The target is the protein with UniProt accession Q9P4D8.

Target sequence: MDFMKPETVLDLGNIRDALVRMEDTIIFNFIERSQFYASPSVYKVNQFPIPNFDGSFLDWLLSQHERIHSQVRRYDAPDEVPFFPNVLEKTFLPKINYPSVLASYADEINVNKEILKIYTSEIVPGIAAGSGEQEDNLGSCAMADIECLQSLSRRIHFGRFVAEAKFISEGDKIVDLIKKRDVEGIEALITNAEVEKRILDRLLEKGRAYGTDPTLKFTQHIQSKVKPEVIVKIYKDFVIPLTKKVEVDYLLRRLEDEEDDDATQKSGGYVDRFLSSGLY

Starting nanobody, numbered sequentially along the chain: QVQLVETGGGLVQPGGSLRLSCTASGFTFSDYDMNWVRQAPGKGLEWLSSIFSEGTTIVYADSVKGRFTISRDNAKNTLYLQMNSLQPDDTAVYFCARIEYSSGFIEEDYWGQGTQVTVSS

This is the structural model for those sequences.
Amino acid sequence: MDFMKPETVLDLGNIRDALVRMEDTIIFNFIERSQFYASPSVYKVNQFPIPNFDGSFLDWLLSQHERIHSQVRRYDAPDEVPFFPNVLEKTFLPKINYPSVLASYADEINVNKEILKIYTSEIVPGIAAGSGEQEDNLGSCAMADIECLQSLSRRIHFGRFVAEAKFISEGDKIVDLIKKRDVEGIEALITNAEVEKRILDRLLEKGRAYGTDPTLKFTQHIQSKVKPEVIVKIYKDFVIPLTKKVEVDYLLRRLEDEEDDDATQKSGGYVDRFLSSGLY
Amino acid sequence: QVQLVETGGGLVQPGGSLRLSCTASGFTFSDYDMNWVRQAPGKGLEWLSSIFSEGTTIVYADSVKGRFTISRDNAKNTLYLQMNSLQPDDTAVYFCARIEYSSGFIEEDYWGQGTQVTVSS
Repeated sequence: MDFMKPETVLDLGNIRDALVRMEDTIIFNFIERSQFYASPSVYKVNQFPIPNFDGSFLDWLLSQHERIHSQVRRYDAPDEVPFFPNVLEKTFLPKINYPSVLASYADEINVNKEILKIYTSEIVPGIAAGSGEQEDNLGSCAMADIECLQSLSRRIHFGRFVAEAKFISEGDKIVDLIKKRDVEGIEALITNAEVEKRILDRLLEKGRAYGTDPTLKFTQHIQSKVKPEVIVKIYKDFVIPLTKKVEVDYLLRRLEDEEDDDATQKSGGYVDRFLSSGLY
Repeated sequence: QVQLVETGGGLVQPGGSLRLSCTASGFTFSDYDMNWVRQAPGKGLEWLSSIFSEGTTIVYADSVKGRFTISRDNAKNTLYLQMNSLQPDDTAVYFCARIEYSSGFIEEDYWGQGTQVTVSS
């Protein structure tokens, strides 16, 4: 998909292909993180004497990563959602004007604080090689954590694109639910239990394949430390529910962009010039 | 009970045209987005086109844009693919598939049996 071409972004085949690649990336990142112990010092606030910073080693490292990458336009892309929006800086590259595909408030839909909390408290203990510290590898461990967090964030917030496609497809039903503020109805509309079961079964089989696949590039080991059932549980308990939250939060506000309050102010000049100015 | 049945495949010369049909039953056709997908011999699945349930939002793969036209008749529960300017590399089994959205996933949850299209001189 090409974010400079809006027609490729709401292309259902491109959205699905992106979701499948994000799934593979998450699994690979979990396998890489599983090479390290839990190393709770990485996540402990003020464990290390970082100048002028109040937070964990991971918080600092990720925030610096995001600050630098914002200067080269990483967070100008519609699919990149920062963990630390307050550290972003102006790019020193020429600005890119991405066409609007998502609703105007899409950047306000951000669950990265919850992702970070769940990642450190639930996901790391579930995938780590052991419960202790690995003091010789703190930097490498935190870099593996960043890859996990960024891939989780991208996958979960991609729910905004799925929600937009769903809105276009079934707008009349969703419009009624939004007007009623029917959160449960919206959640039911975006949920199919049989599809979820197929997705979890596919994840289980994919996790088994990666555990035995000699073509894995991360360590050249043929054994994975991450049990397939753990991958499935992380998706079932965290990725899927957080994605639904993103979709519901996105859809509940979607009529803000359908308000035509500005259309009557624009129709005299804008619509007349666009439609009437010699265009068939 | 959900069924999708493709028809209209066959043998055609290069530059020729075919119209595929997909008849749906066992569900409310007008509630679902639909795909056309093909599989060439010895290759994986290739998405071709999507049409939204309302029938006016349409997307094409670059490989078929300008040559293929997707449409639907919700009153007849039928999906169509008009294929023009066919070339030998369009030879494949063509499938229609129903699209379902769940929990931030997009999946083809039901597939037709497929119809063979062969383009040769």

All structures and effects on binding described here are computed predictions, not laboratory measurements.

## Design 1

How do S102L and S103K, together in the binder's CDR3, affect the starting design?

Result: Predicted binding is reduced. Both serines hydrogen-bond to the target, Ser102 to the Asn192 backbone and Ser103 to Glu196 and the Ile190 backbone. The variant cannot be placed reliably, perhaps because longer side chains crowd this close approach. The start remains the incumbent.

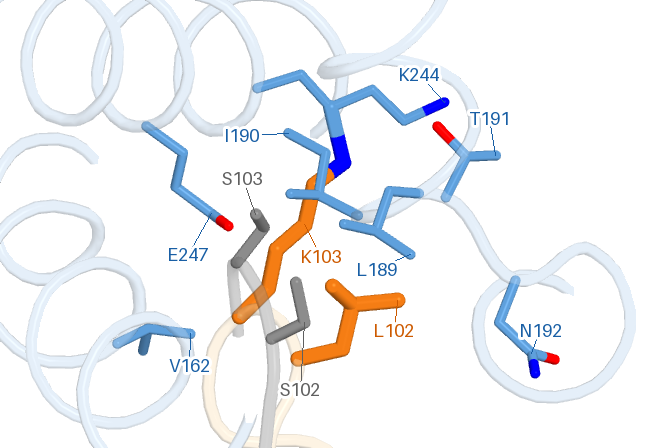
S102L and S103K (old side chains gray, new orange) near target Ile190, Asn192 and Lys244 (blue), with the old binder overlaid on the new pose. Each close-up shows one of several predicted models, with close polar atoms joined by dashes; the text counts only contacts that most of the models share.

## Design 2

What does D109T, further along CDR3, do?

Result: It gives a poorer predicted binder. Asp109 only grazes target Val195 and Arg198, and the threonine variant has no dependable pose, so the contacts leave the loss unexplained.

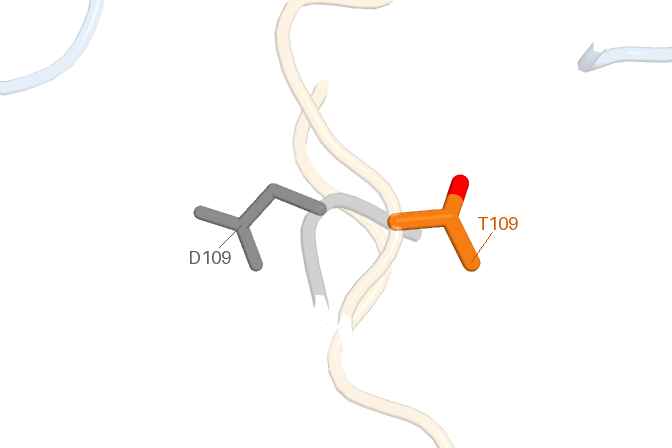
D109T, with the old binder overlaid on the new pose and no target residue near enough to draw.

## Design 3

What follows from pairing V59T in CDR2 with F105W in CDR3?

Result: Predicted binding is improved, and both changes carry forward. Phe105 lies against target Arg155, Ile199, Tyr235 and Ile240; Trp105 keeps Ile199 and otherwise meets Leu19, Val20, Val195 and Arg202. Binder Thr59 only brushes target Asp11, where valine rested more fully. The larger ring plausibly bridges the nonpolar faces of the target's helices better, though neither change is tested alone.

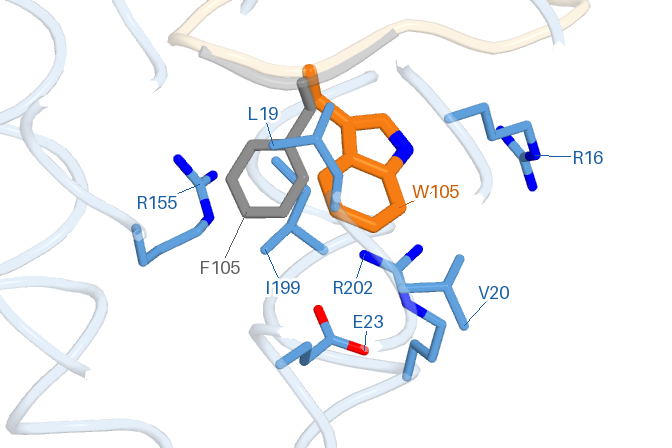
F105W among target Leu19, Val20, Arg155, Ile199 and Arg202.

## Design 4

How does the incumbent respond to S53D in CDR2 plus W105F?

Result: The design is much less likely to bind, by the model. It gives up the tryptophan that reaches target Leu19 and Val20, along with the serine that hydrogen-bonds to the backbone of target Ser169. No reliable pose emerges, and either change could contribute.

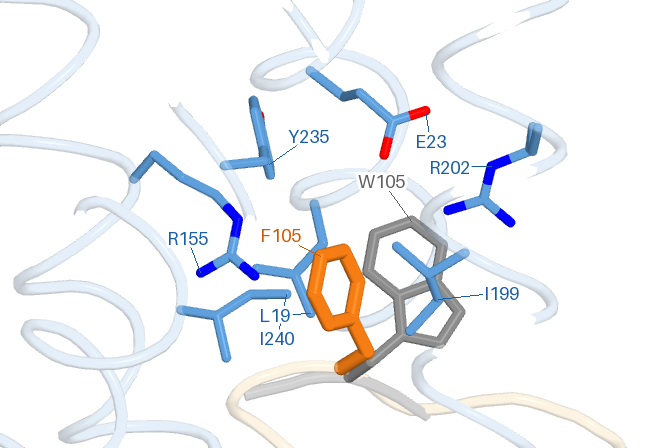
W105F beside target Leu19, Arg155, Ile199, Tyr235 and Ile240.

## Design 5

D109E keeps the charge and lengthens the side chain. What happens?

Result: The predicted loss is large. Binder Asp109 merely skims target Arg198, and the glutamate variant's placement is uncertain. Since threonine also fares poorly, aspartate may help shape CDR3, although the target contacts do not show this.

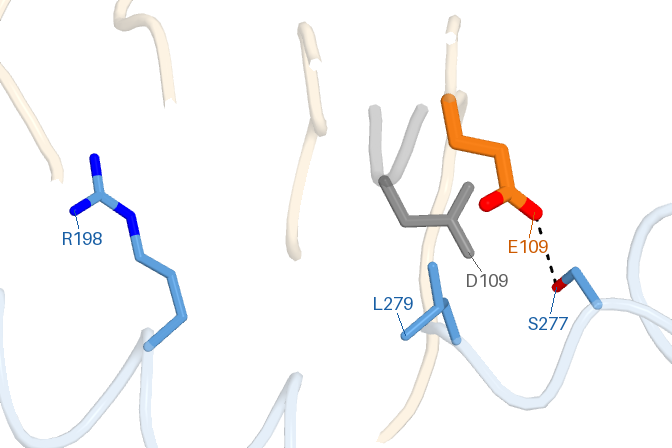
D109E near target Arg198, Ser277 and Leu279.

## Design 6

What is the effect of T56S in CDR2 combined with S102L?

Result: A much weaker binder is expected. Binder Thr56 has no lasting target contact, whereas Ser102 sits against target Asn192. As in Design 1, a variant with Leu102 finds no trustworthy pose, which suggests crowding there without isolating it.

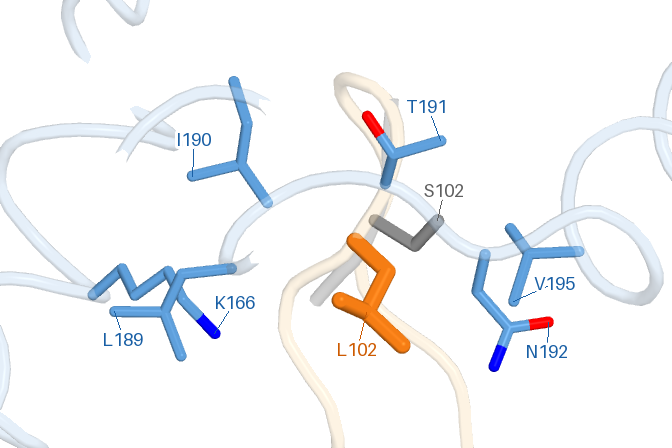
S102L among target Ile190, Thr191, Asn192 and Val195.

## Design 7

What if T56S is paired with E108F in CDR3?

Result: This is a better predicted binder and becomes the incumbent. Binder position 56 still makes no consistent contact. Glu108 only grazes target Arg16, while Phe108 settles against target Gly13, as does binder Trp47. Glycine leaves helix backbone exposed, a surface that rings may cover well, but the two changes' shares cannot be separated.

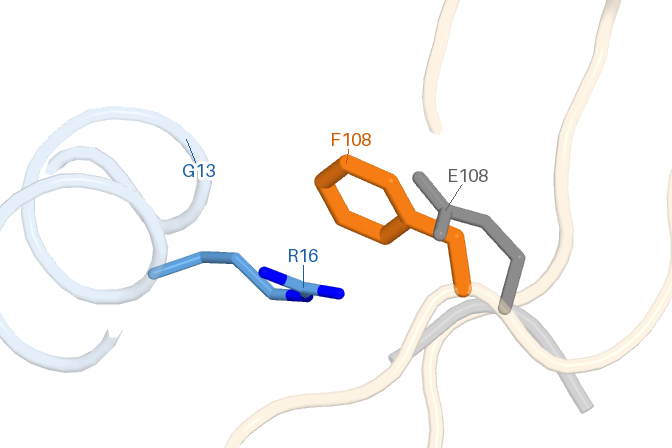
E108F beside target Gly13 and Arg16.

## Design 8

How does D33Q in CDR1 fare?

Result: Predicted binding is reduced. Asp33 touches target Leu12 and hydrogen-bonds to target Ser169; Gln33 keeps the bond but leaves Leu12. The binder shifts, drawing its Phe52 off Leu12 and bringing its Glu54 near the like-charged target Asp172. The longer side chain may keep its bond at the expense of the surrounding fit.

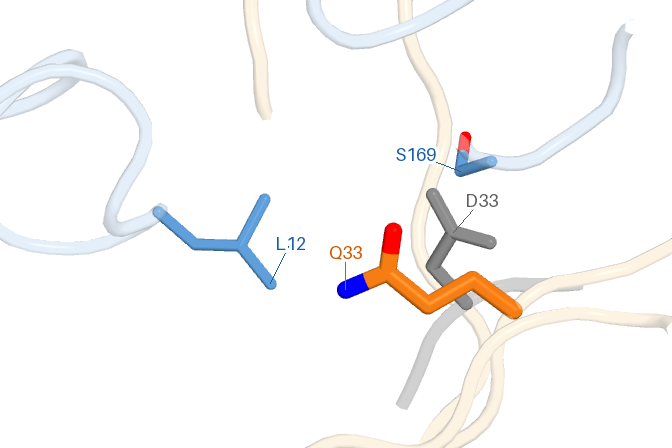
D33Q with target Leu12 and Ser169.

## Design 9

What comes of exchanging an amide for an acid in CDR1 with N35D?

Result: The design is a far poorer predicted binder. Neither residue steadily contacts the target, yet binder Asp33, Trp47 and Thr59 lose their packing against target Leu12, Gly13 and Asp11, respectively. The effect seems indirect, possibly from a new charge unsettling the nanobody's binding face.

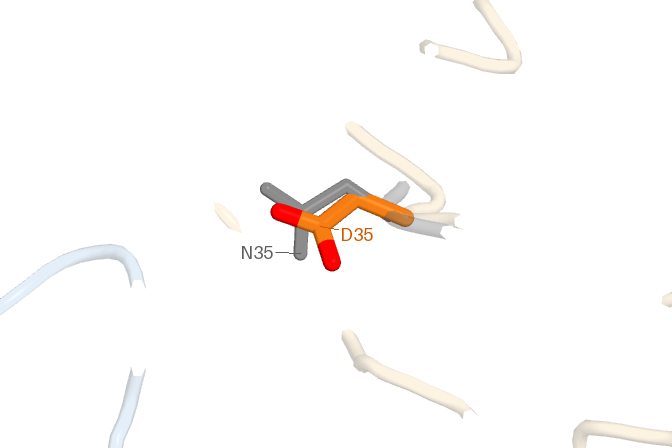
N35D, with no target residue close enough to show.

## Design 10

What does S103Y do in CDR3?

Result: Predicted binding is sharply reduced. Ser103 fits against target Glu196 and Lys244, hydrogen-bonding to Glu196 and, backbone to backbone, to Ile190. The tyrosine variant cannot be positioned with confidence. Lack of room would fit both this result and the lysine in Design 1.

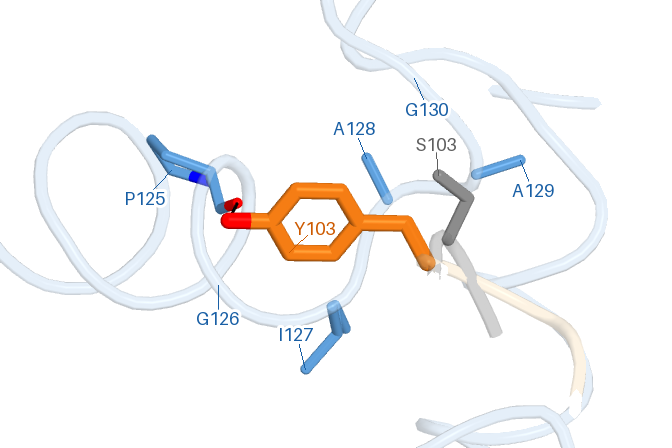
S103Y near target Pro125 through Gly130, with the old binder overlaid on the new pose.

## Design 11

How does W105K compare with the incumbent?

Result: By the model, it is far less likely to bind. Trp105 spans target Leu19, Val20 and Ile199, flanked by Arg16 and Arg202. Lysine yields no credible pose, probably because it lacks a broad nonpolar face and would bring positive charge near those arginines.

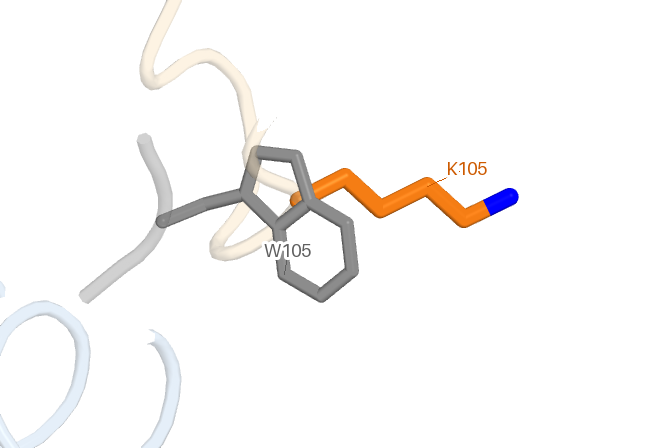
W105K, with the old binder overlaid on the new pose and no target residue within drawing range.

## Design 12

F52Y adds a hydroxyl to a CDR2 ring. What is its effect?

Result: The predicted gain is large, making this the incumbent. Tyr52 keeps phenylalanine's contacts with target Leu12, Ile168 and Ser169, adds Ala165 and hydrogen-bonds to the Leu10 backbone. Nearby, binder Ser50 gains a hydrogen bond to the target's Leu12 backbone, and binder Thr59 reaches target Glu7 and Leu10. This anchoring appears to outweigh binder Tyr101 and Ile106 leaving Leu12.

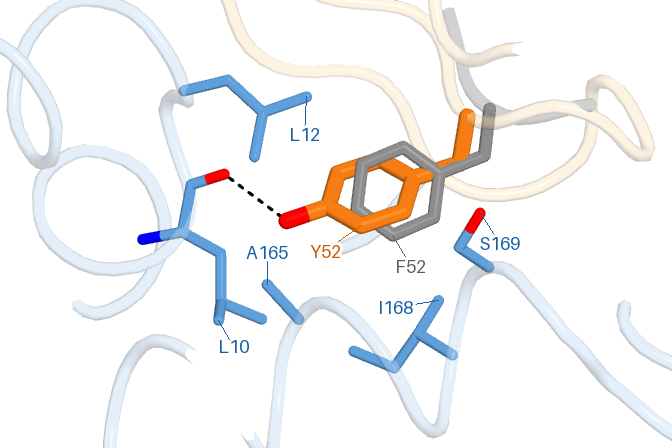
F52Y among target Leu10, Leu12, Ala165, Ile168 and Ser169.

## Design 13

What happens with F108V?

Result: Predicted binding is essentially unchanged, and the incumbent keeps Phe108. The ring rests on target Gly13 and Arg16, whereas Val108 makes a backbone hydrogen bond to target Arg198. Binder Trp47 and Ile106 take up contact with Arg16, which may compensate for the missing ring.

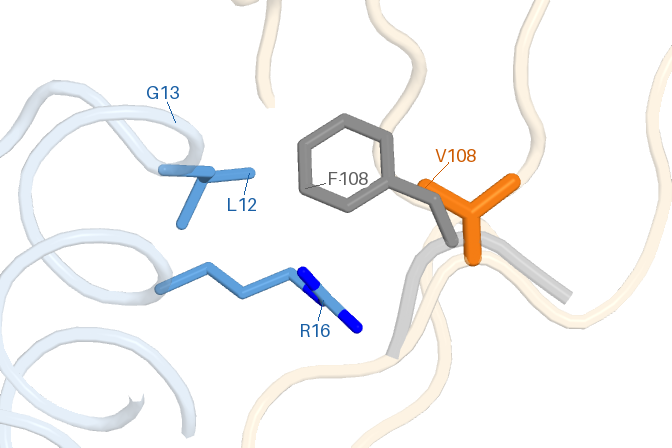
F108V near target Leu12, Gly13 and Arg16.

## Design 14

How do Y52V and W105M perform together?

Result: The design is expected to be a much weaker binder. Val52 loses the hydrogen bond to target Leu10 and scarcely reaches Ile168 and Ser169. Met105 touches target Leu19, Val195 and Ile199 but gives up Arg16, Val20, Glu23 and Arg202, and the binder shifts. Both smaller side chains probably underfill their sites, though their separate costs are unknown.

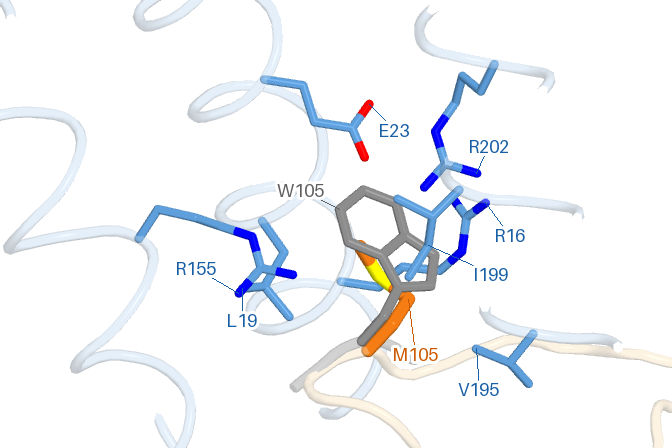
W105M among target Arg16, Leu19, Val195, Ile199 and Arg202.

## What the predictions favor

Design 12 is the best overall. Carrying F52Y, T56S, V59T, F105W and E108F, it is a far better predicted binder than the start, with a confidently modelled interface.

Its sequence: QVQLVETGGGLVQPGGSLRLSCTASGFTFSDYDMNWVRQAPGKGLEWLSSIYSEGSTITYADSVKGRFTISRDNAKNTLYLQMNSLQPDDTAVYFCARIEYSSGWIEFDYWGQGTQVTVSS

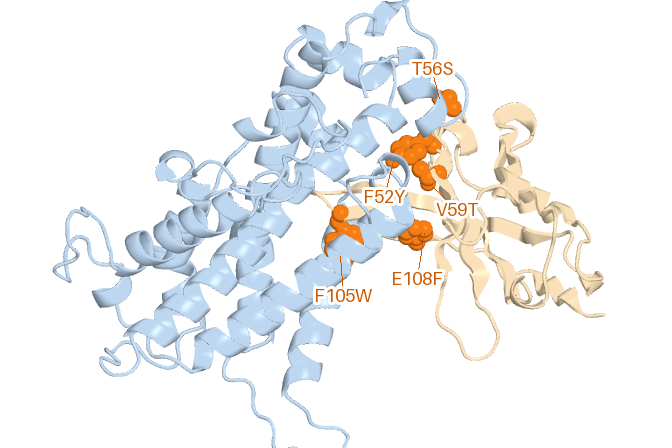
The whole final complex, with the target pale blue, the binder pale orange and side chains that differ from the start as orange spheres.

The predictions favor aromatic anchors at binder positions 52 and 105. Tyrosine at 52 has the clearest support, lying against target Leu12 and Ile168 while bonding to the Leu10 backbone. Tryptophan at 105 covers the target's nonpolar Leu19, Val20 and Ile199.

Around these, the model prefers short polar binder residues: Asp33 and Ser53 beside target Ser169, and Ser102 and Ser103 along the target stretch from Ile190 to Glu196. Binder position 108 accepts phenylalanine or valine, while Asn35 and Asp109 are best kept despite little direct contact. The changes to avoid are bulk at 103 and probably 102, glutamine at 33, lysine at 105, and shrinking both anchors together.